# Replacing residues in a nanobody against a *Plasmopara halstedii* lectin

Target, a mannose-binding lectin from *Plasmopara halstedii*: MKIIFSFLVALPLVKGIYKLPDGMSKCPVVGGPHGKPFDDTTMVQPGQKVESITICYNDRVDGIGMKFTPLSGFSQDPFHGSRKHCNESKLASDEYIIIMEAQTVKDDDHTKISYVRFMTNKKNIIEGGKETEEDDKKASCKAPEKHQLGGFFGRYGEEIDAIGPIWVQMDPIIYEPYHQNPQQVPVSNGQYNQYTQQAPQDSDSSDSIATKSYNY

Starting nanobody: QVQLQESGGGLVQAGGSLRLSCAVSGSISSIILMDWYRQAPGKQRELVASLFRGVPPDYADSVKGRFTITRDNAKNTVYLQMNSLKPEDTAVYYCHAYVLSRKGSGRPKEYWGQGTQVTVSS

Here is the predicted structure of the unmutated complex.
């Protein structure tokens, strides 16, 4: 008599454990699980010049984006959500964002981003949306030393459903080529930055030298 | 309008402890950043500790592990606990606050206390 085991293996929905490039870090995402994912990690670079932040809002954060120029390559201006009622805040040449706060609201069982606040190294505030008085609906995080806000990750639909900052090292990273050390073969097993929200599909993650931009 | 009043300064022997208080008149909830500064004779005023709402505090390297900044919203007060005091900690200590404007984006208003003297004898 043959015993038949039927396995319904529900593969866990693996949140992308994705190696974050050197010189980048993320805070935990704030918001709900709805909408489509977005992640600026592949566009931002250590040493980039951040020119402005755009917040589009009414009673909710409808859209958010940044404008920046990589150390090499063309200016980029990724934007997520809807371009309705936008305000672009330009940063001075020596000004950069070091703190982000996000606040949530629950609307028809959907958690969405209702408000964002940023503080620069010059203590200037940039904000958009509608604040809540509920302290448990607020979250803040701060850039690591010598890092700035470089971009965002999260989820969007017609409004921003979830958001988090990508902190980017202000100084560029210079890698030595592998073959410049023929006596020593580095053991590269990808043990850097094991905590990431990105899907593990990007084959370019190990090549973060700023001079290797492709035309996109 | 916000007013800040420091207290708890005084004379203490090296290795001792003091707790400074900064009493806030007005709403402490509108304060997004509280700092402690100090100024020794003949020196420029320097940042000692910084507390932004909702994130871990920052400290000057010279005081890390010895000083702790905390905030008590119920008492409308910010504290600086100073342990293992050294003669080089001798200074006037100032409380400083950045207060949000209701008008949104822009520069927060800054408020300073009058200062409290800390003297650490060897």

The site lay mainly on the target's strands. The nanobody's CDR2 covered target I99, M119 and S140–K142, while CDR1 and CDR3 met the stretch from target K123 to E127. Numbering runs sequentially along each chain, not by an antibody scheme.

All structures and effects here were computed, and none was measured in an experiment. Each step replaced nanobody residues in the parent, the best design up to that point.

## 1. G106→N

G106 in CDR3 formed a backbone-to-backbone hydrogen bond with target I125. With asparagine, predicted binding was reduced. No reliable pose emerged to explain why.

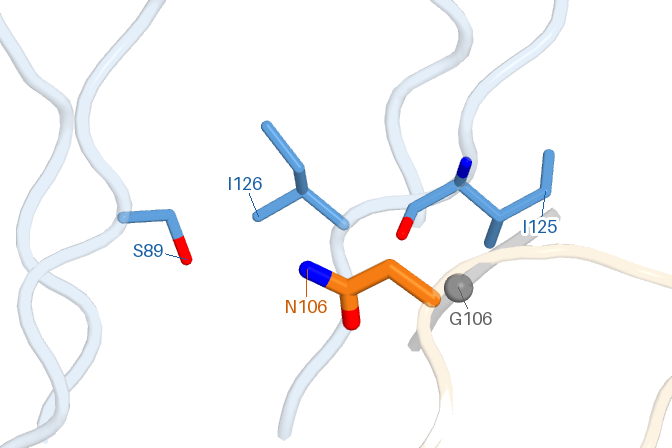
G106→N near target S89, I125 and I126, with the old residue gray, the new one orange and target residues blue. Only one of the repeated predictions is pictured each time, with dashes for its possible hydrogen bonds; the discussion ignores those that don't recur across predictions.

## 2. D58→L/Y98→L/G106→F

D58 formed a salt bridge with target K142, Y98 lay against target K123, and G106 bonded to target I125. The variant came out behind in the prediction and could not be placed reliably. Leucine cannot keep the salt bridge, but any of the replacements could have been responsible.

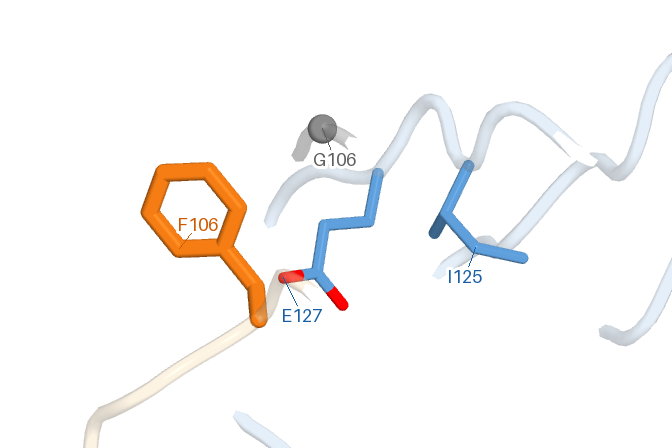
G106→F overlaid on the parent's pose, near target I125 and E127.

## 3. R107→G

R107 only grazed target N124. Computed binding went down sharply, leaving the pose uncertain. So faint a contact does not explain the loss; glycine may have loosened CDR3 or removed a useful charge.

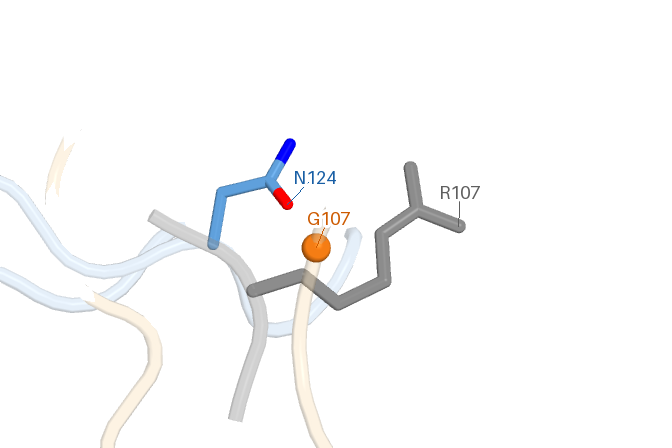
R107→G overlaid on the parent's pose, beside target N124.

## 4. L100→V/R107→Y

In CDR3, L100 rested on target I125 and R107 brushed target N124. The pair was predicted to be very harmful and gave no dependable pose. As in step 3, losing the arginine was a possible cause.

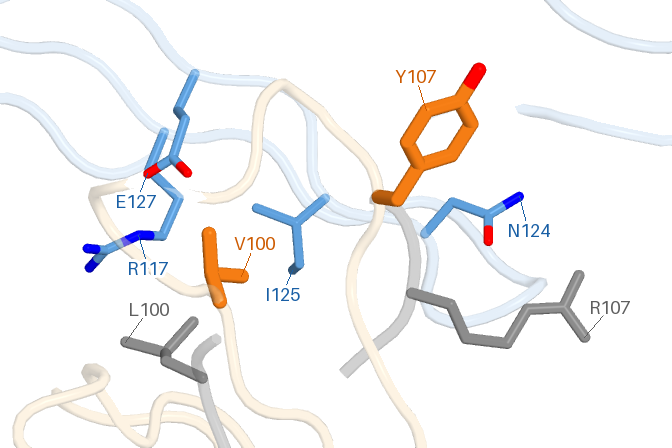
L100→V/R107→Y with target R117, N124, I125 and E127.

## 5. F52→Y/V55→L

In CDR2, F52 covered target I99 and M119, and V55 met target S140, C141 and K142. Predicted binding improved, and this became the parent. Y52 kept the ring's contacts, while L55 traded target K142 for I99. The longer leucine may have filled this hydrophobic patch better, although neither replacement was tested alone.

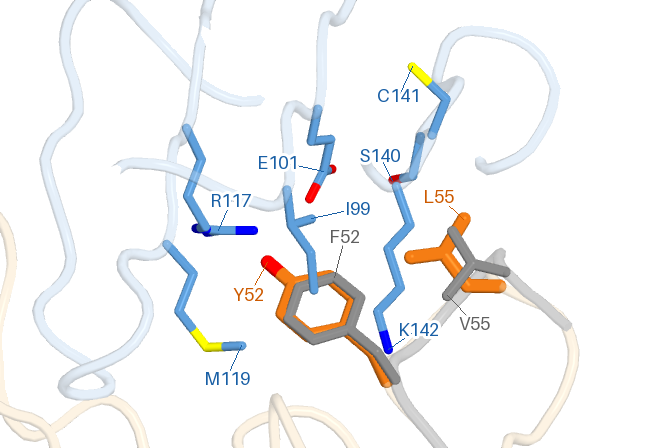
F52→Y/V55→L with target I99, M119 and S140–K142.

## 6. R53→Y/Y98→W/S105→V

R53 sat near the like charge of target R117, Y98 contacted target K123, and S105 hydrogen-bonded to the backbone of target E127. This combination fell far behind in the prediction, without a trustworthy pose. Any relief of charge repulsion was apparently outweighed.

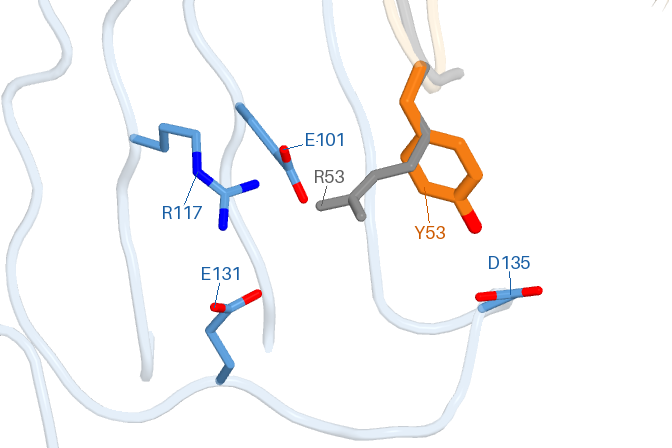
R53→Y overlaid on the parent's pose, near target E101, R117, E131 and D135.

## 7. K103→R

K103 in CDR3 scarcely reached target E127. Predicted binding was essentially unchanged, so the parent stayed. R103 found no lasting contact, though nanobody L100 settled against target R117. Keeping the charge at a loosely engaged position probably altered little.

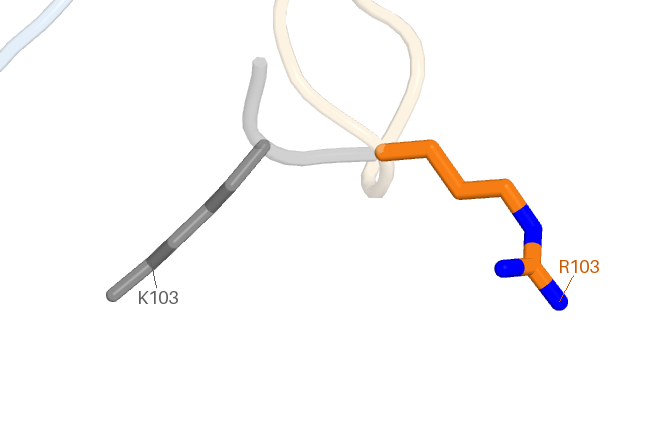
K103→R, with the parent overlaid on the new pose and no target residue close enough to draw.

## 8. I32→V

I32 in CDR1 leaned on target R117. The replacement was expected to hurt. Valine, one carbon smaller, hardly reached that arginine, suggesting that the packing mattered in this parent.

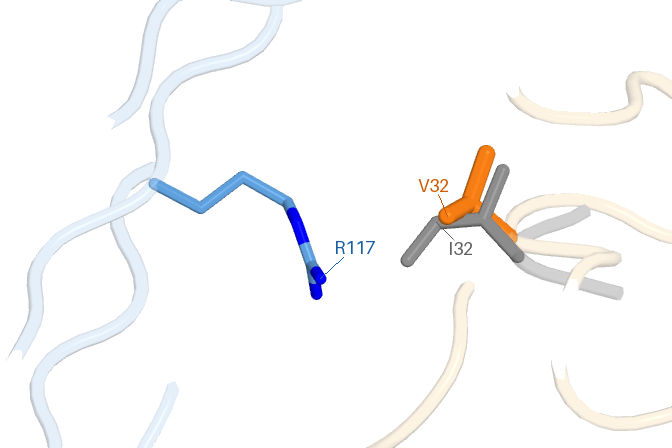
I32→V beside target R117.

## 9. I32→Q/L55→Y/L100→E

I32 contacted target R117, L55 lay on target I99, S140 and C141, and L100 skimmed target R117 and I125. Computed binding dropped steeply, and no pose was dependable. Added polarity or crowding at position 55 might have been the cause.

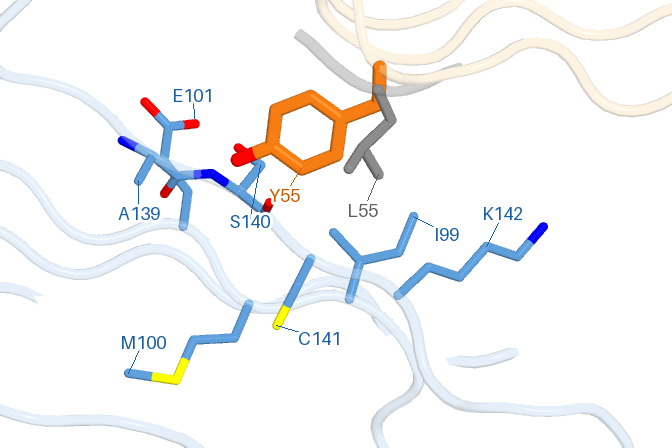
L55→Y overlaid on the parent's pose, near target I99, S140 and C141.

## 10. R102→G/K103→R/S105→N

R102 had no stable contact, K103 grazed target E127, and S105 bonded to that residue's backbone. The variant came out ahead in the prediction and became the parent.

N105 kept the bond, added another to target S89 and packed against target I126. G102 and R103 only brushed target E127. Since K103→R alone had changed little, the gain plausibly came from asparagine's longer reach, glycine's flexibility or the combination.

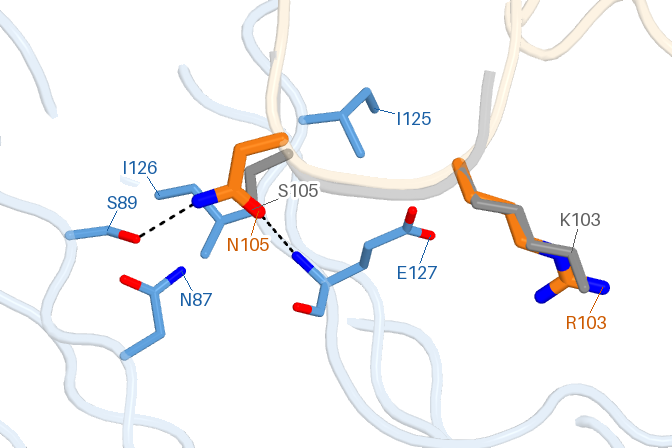
K103→R/S105→N with target S89, I126 and E127.

## 11. P108→L

P108 in CDR3 rested on target I125. Computed binding went up, and the replacement was carried forward.

L108 packed against target M119, K123 and I125 and formed a backbone-to-backbone hydrogen bond with K123. Proline lacks a backbone NH, so leucine probably supplied both a donor and more hydrophobic surface. Nearby, R103 gained a salt bridge to target E127, and R107's backbone bonded to target N124. I32 lost its packing on target M119, as did L100 on target I125.

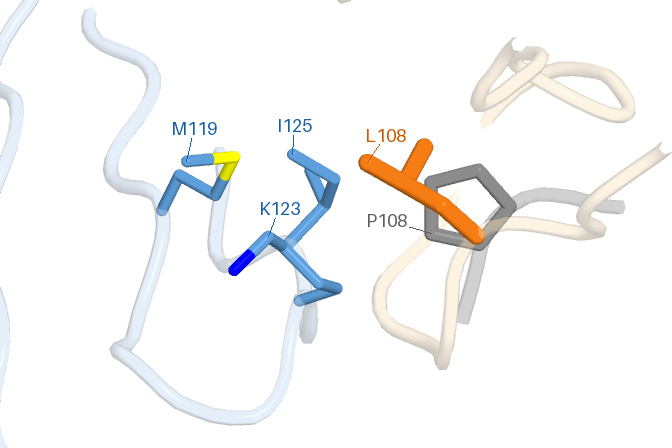
P108→L with target M119, K123 and I125.

## 12. R107→H

R107 bonded through its backbone to target N124. Histidine was predicted to be very harmful. It also hydrogen-bonded to N124, but R103 lost its packing and salt bridge with target E127. Position 107 may therefore have influenced how the rest of the loop sat.

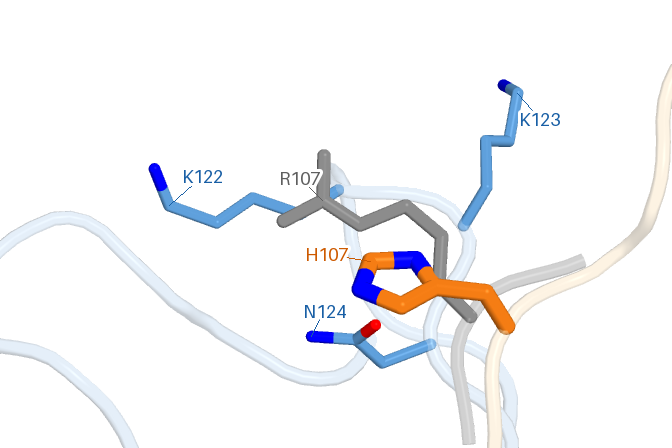
R107→H near target K122, K123 and N124.

## 13. Y52→V/Y98→P/L100→I

Y52 covered target I99 and M119, Y98 met target K123, and L100 touched target R117. Predicted binding was greatly reduced, with no reliable pose. Removing both rings probably cost packing, and proline may have distorted the base of CDR3.

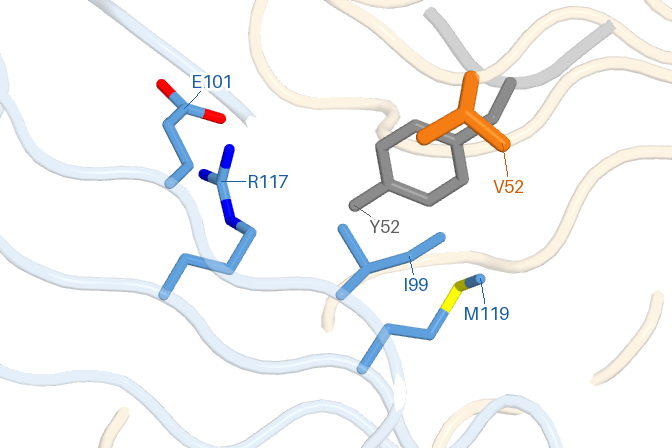
Y52→V with target I99, E101, R117 and M119.

## 14. I32→V/G106→F

I32 lay against target R117, and G106 paired with the backbone of target I125. Together the replacements were predicted to be harmless, but they were not kept.

F106 preserved the backbone bond and packed on target I125, while G104 gained a bond to the backbone of target E127. V32 lost steady contact, and R103 and N105 gave up some interactions. Gains may have offset losses, and glycine was evidently not essential at position 106.

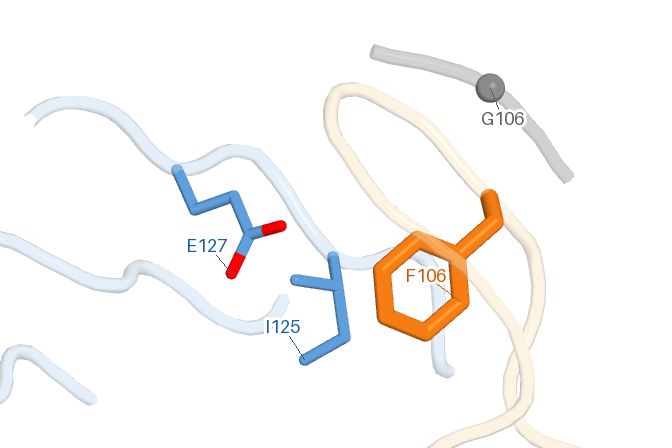
G106→F beside target I125 and E127.

## 15. Y98→L/G106→K

Y98 leaned on target K123, and G106 bonded to target I125. Computed binding went far down, and the pose shifted.

L98 still touched target K123, now joined by nanobody D35 and Y37. However, K106 held no steady contact, and R103 and G104 let go of target E127. A lysine near this already basic surface may have displaced the loop, though its effect was not isolated.

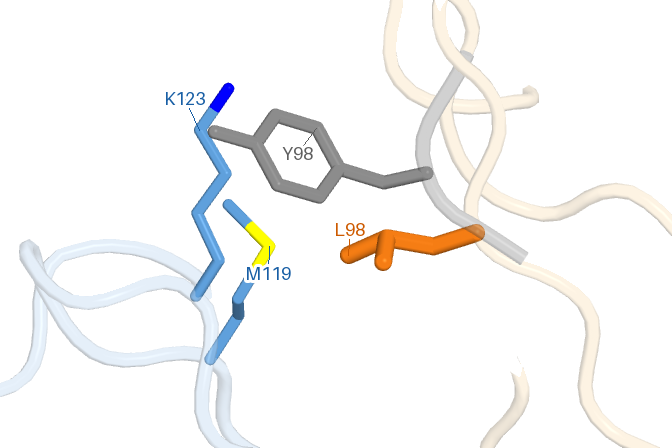
Y98→L with target M119 and K123.

## 16. L100→Q/R107→K

L100 rested on target R117, and R107's backbone bonded to target N124. The prediction put the variant about level with the parent, which was retained.

Q100 hydrogen-bonded to target R117 and E127, and K107 kept the backbone bond. R53 gained salt bridges to target E101 and E131 but neared target K138, while R103 lost some contacts. Unlike glycine, tyrosine or histidine, lysine offers a long, positive side chain, which may be what position 107 needed.

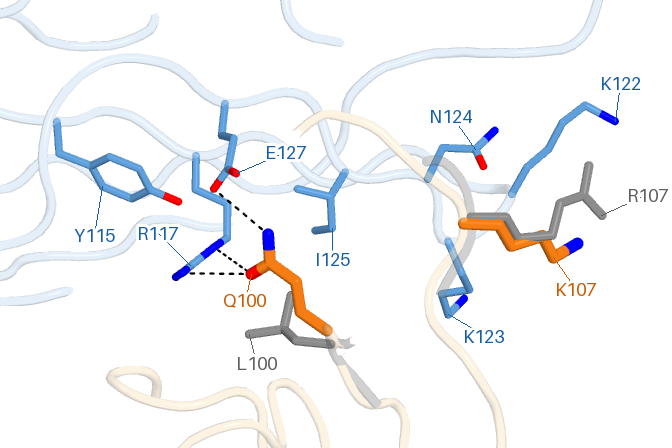
L100→Q/R107→K with target R117, N124 and E127.

## 17. L55→Y/N105→Y

L55 contacted target I99, S140 and C141, while N105 engaged target S89, I126 and E127. The pair was expected to hurt badly and yielded no credible pose. Either ring may have been too bulky for its place.

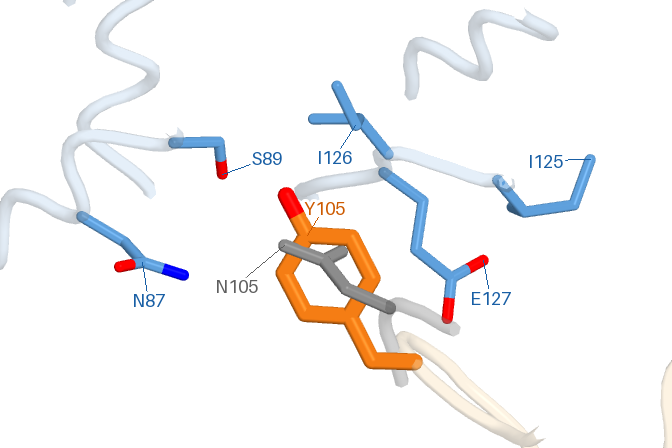
N105→Y overlaid on the parent's pose, near target S89, I126 and E127.

## The final design and what the target favors

The best design came from step 11 and carried F52→Y/V55→L/R102→G/K103→R/S105→N/P108→L. Its predicted binding was far better than the starting nanobody's, and its interface was modelled with confidence.

Final nanobody: QVQLQESGGGLVQAGGSLRLSCAVSGSISSIILMDWYRQAPGKQRELVASLYRGLPPDYADSVKGRFTITRDNAKNTVYLQMNSLKPEDTAVYYCHAYVLSGRGNGRLKEYWGQGTQVTVSS

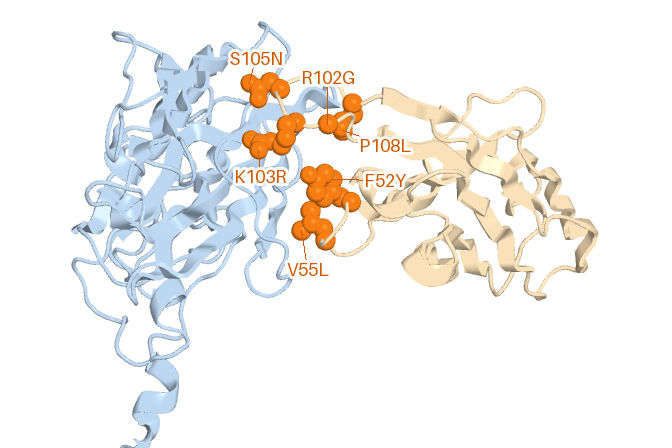
The final complex, with the target pale blue, the nanobody pale orange and the replaced side chains as orange spheres.

The predictions favor a CDR3 that follows target K123–E127 with backbone hydrogen bonds from nanobody positions 104 and 106–108. Leucine at 108 has the clearest support, having helped on its own. Alongside it, asparagine at 105 reaches target S89, arginine at 103 pairs with target E127, and position 107 appears to need a long, positive side chain.

Around that loop, the favored nanobody has aromatic rings at 52 and 98, leucine at 55 against target I99, isoleucine at 32, and aspartate at 58 opposite target K142. The predictions argue against glycine or histidine at 107 and asparagine at 106. Less certainly, because these came only in combinations, they also discourage tyrosine at 55 or 105, lysine at 106 and replacing Y98.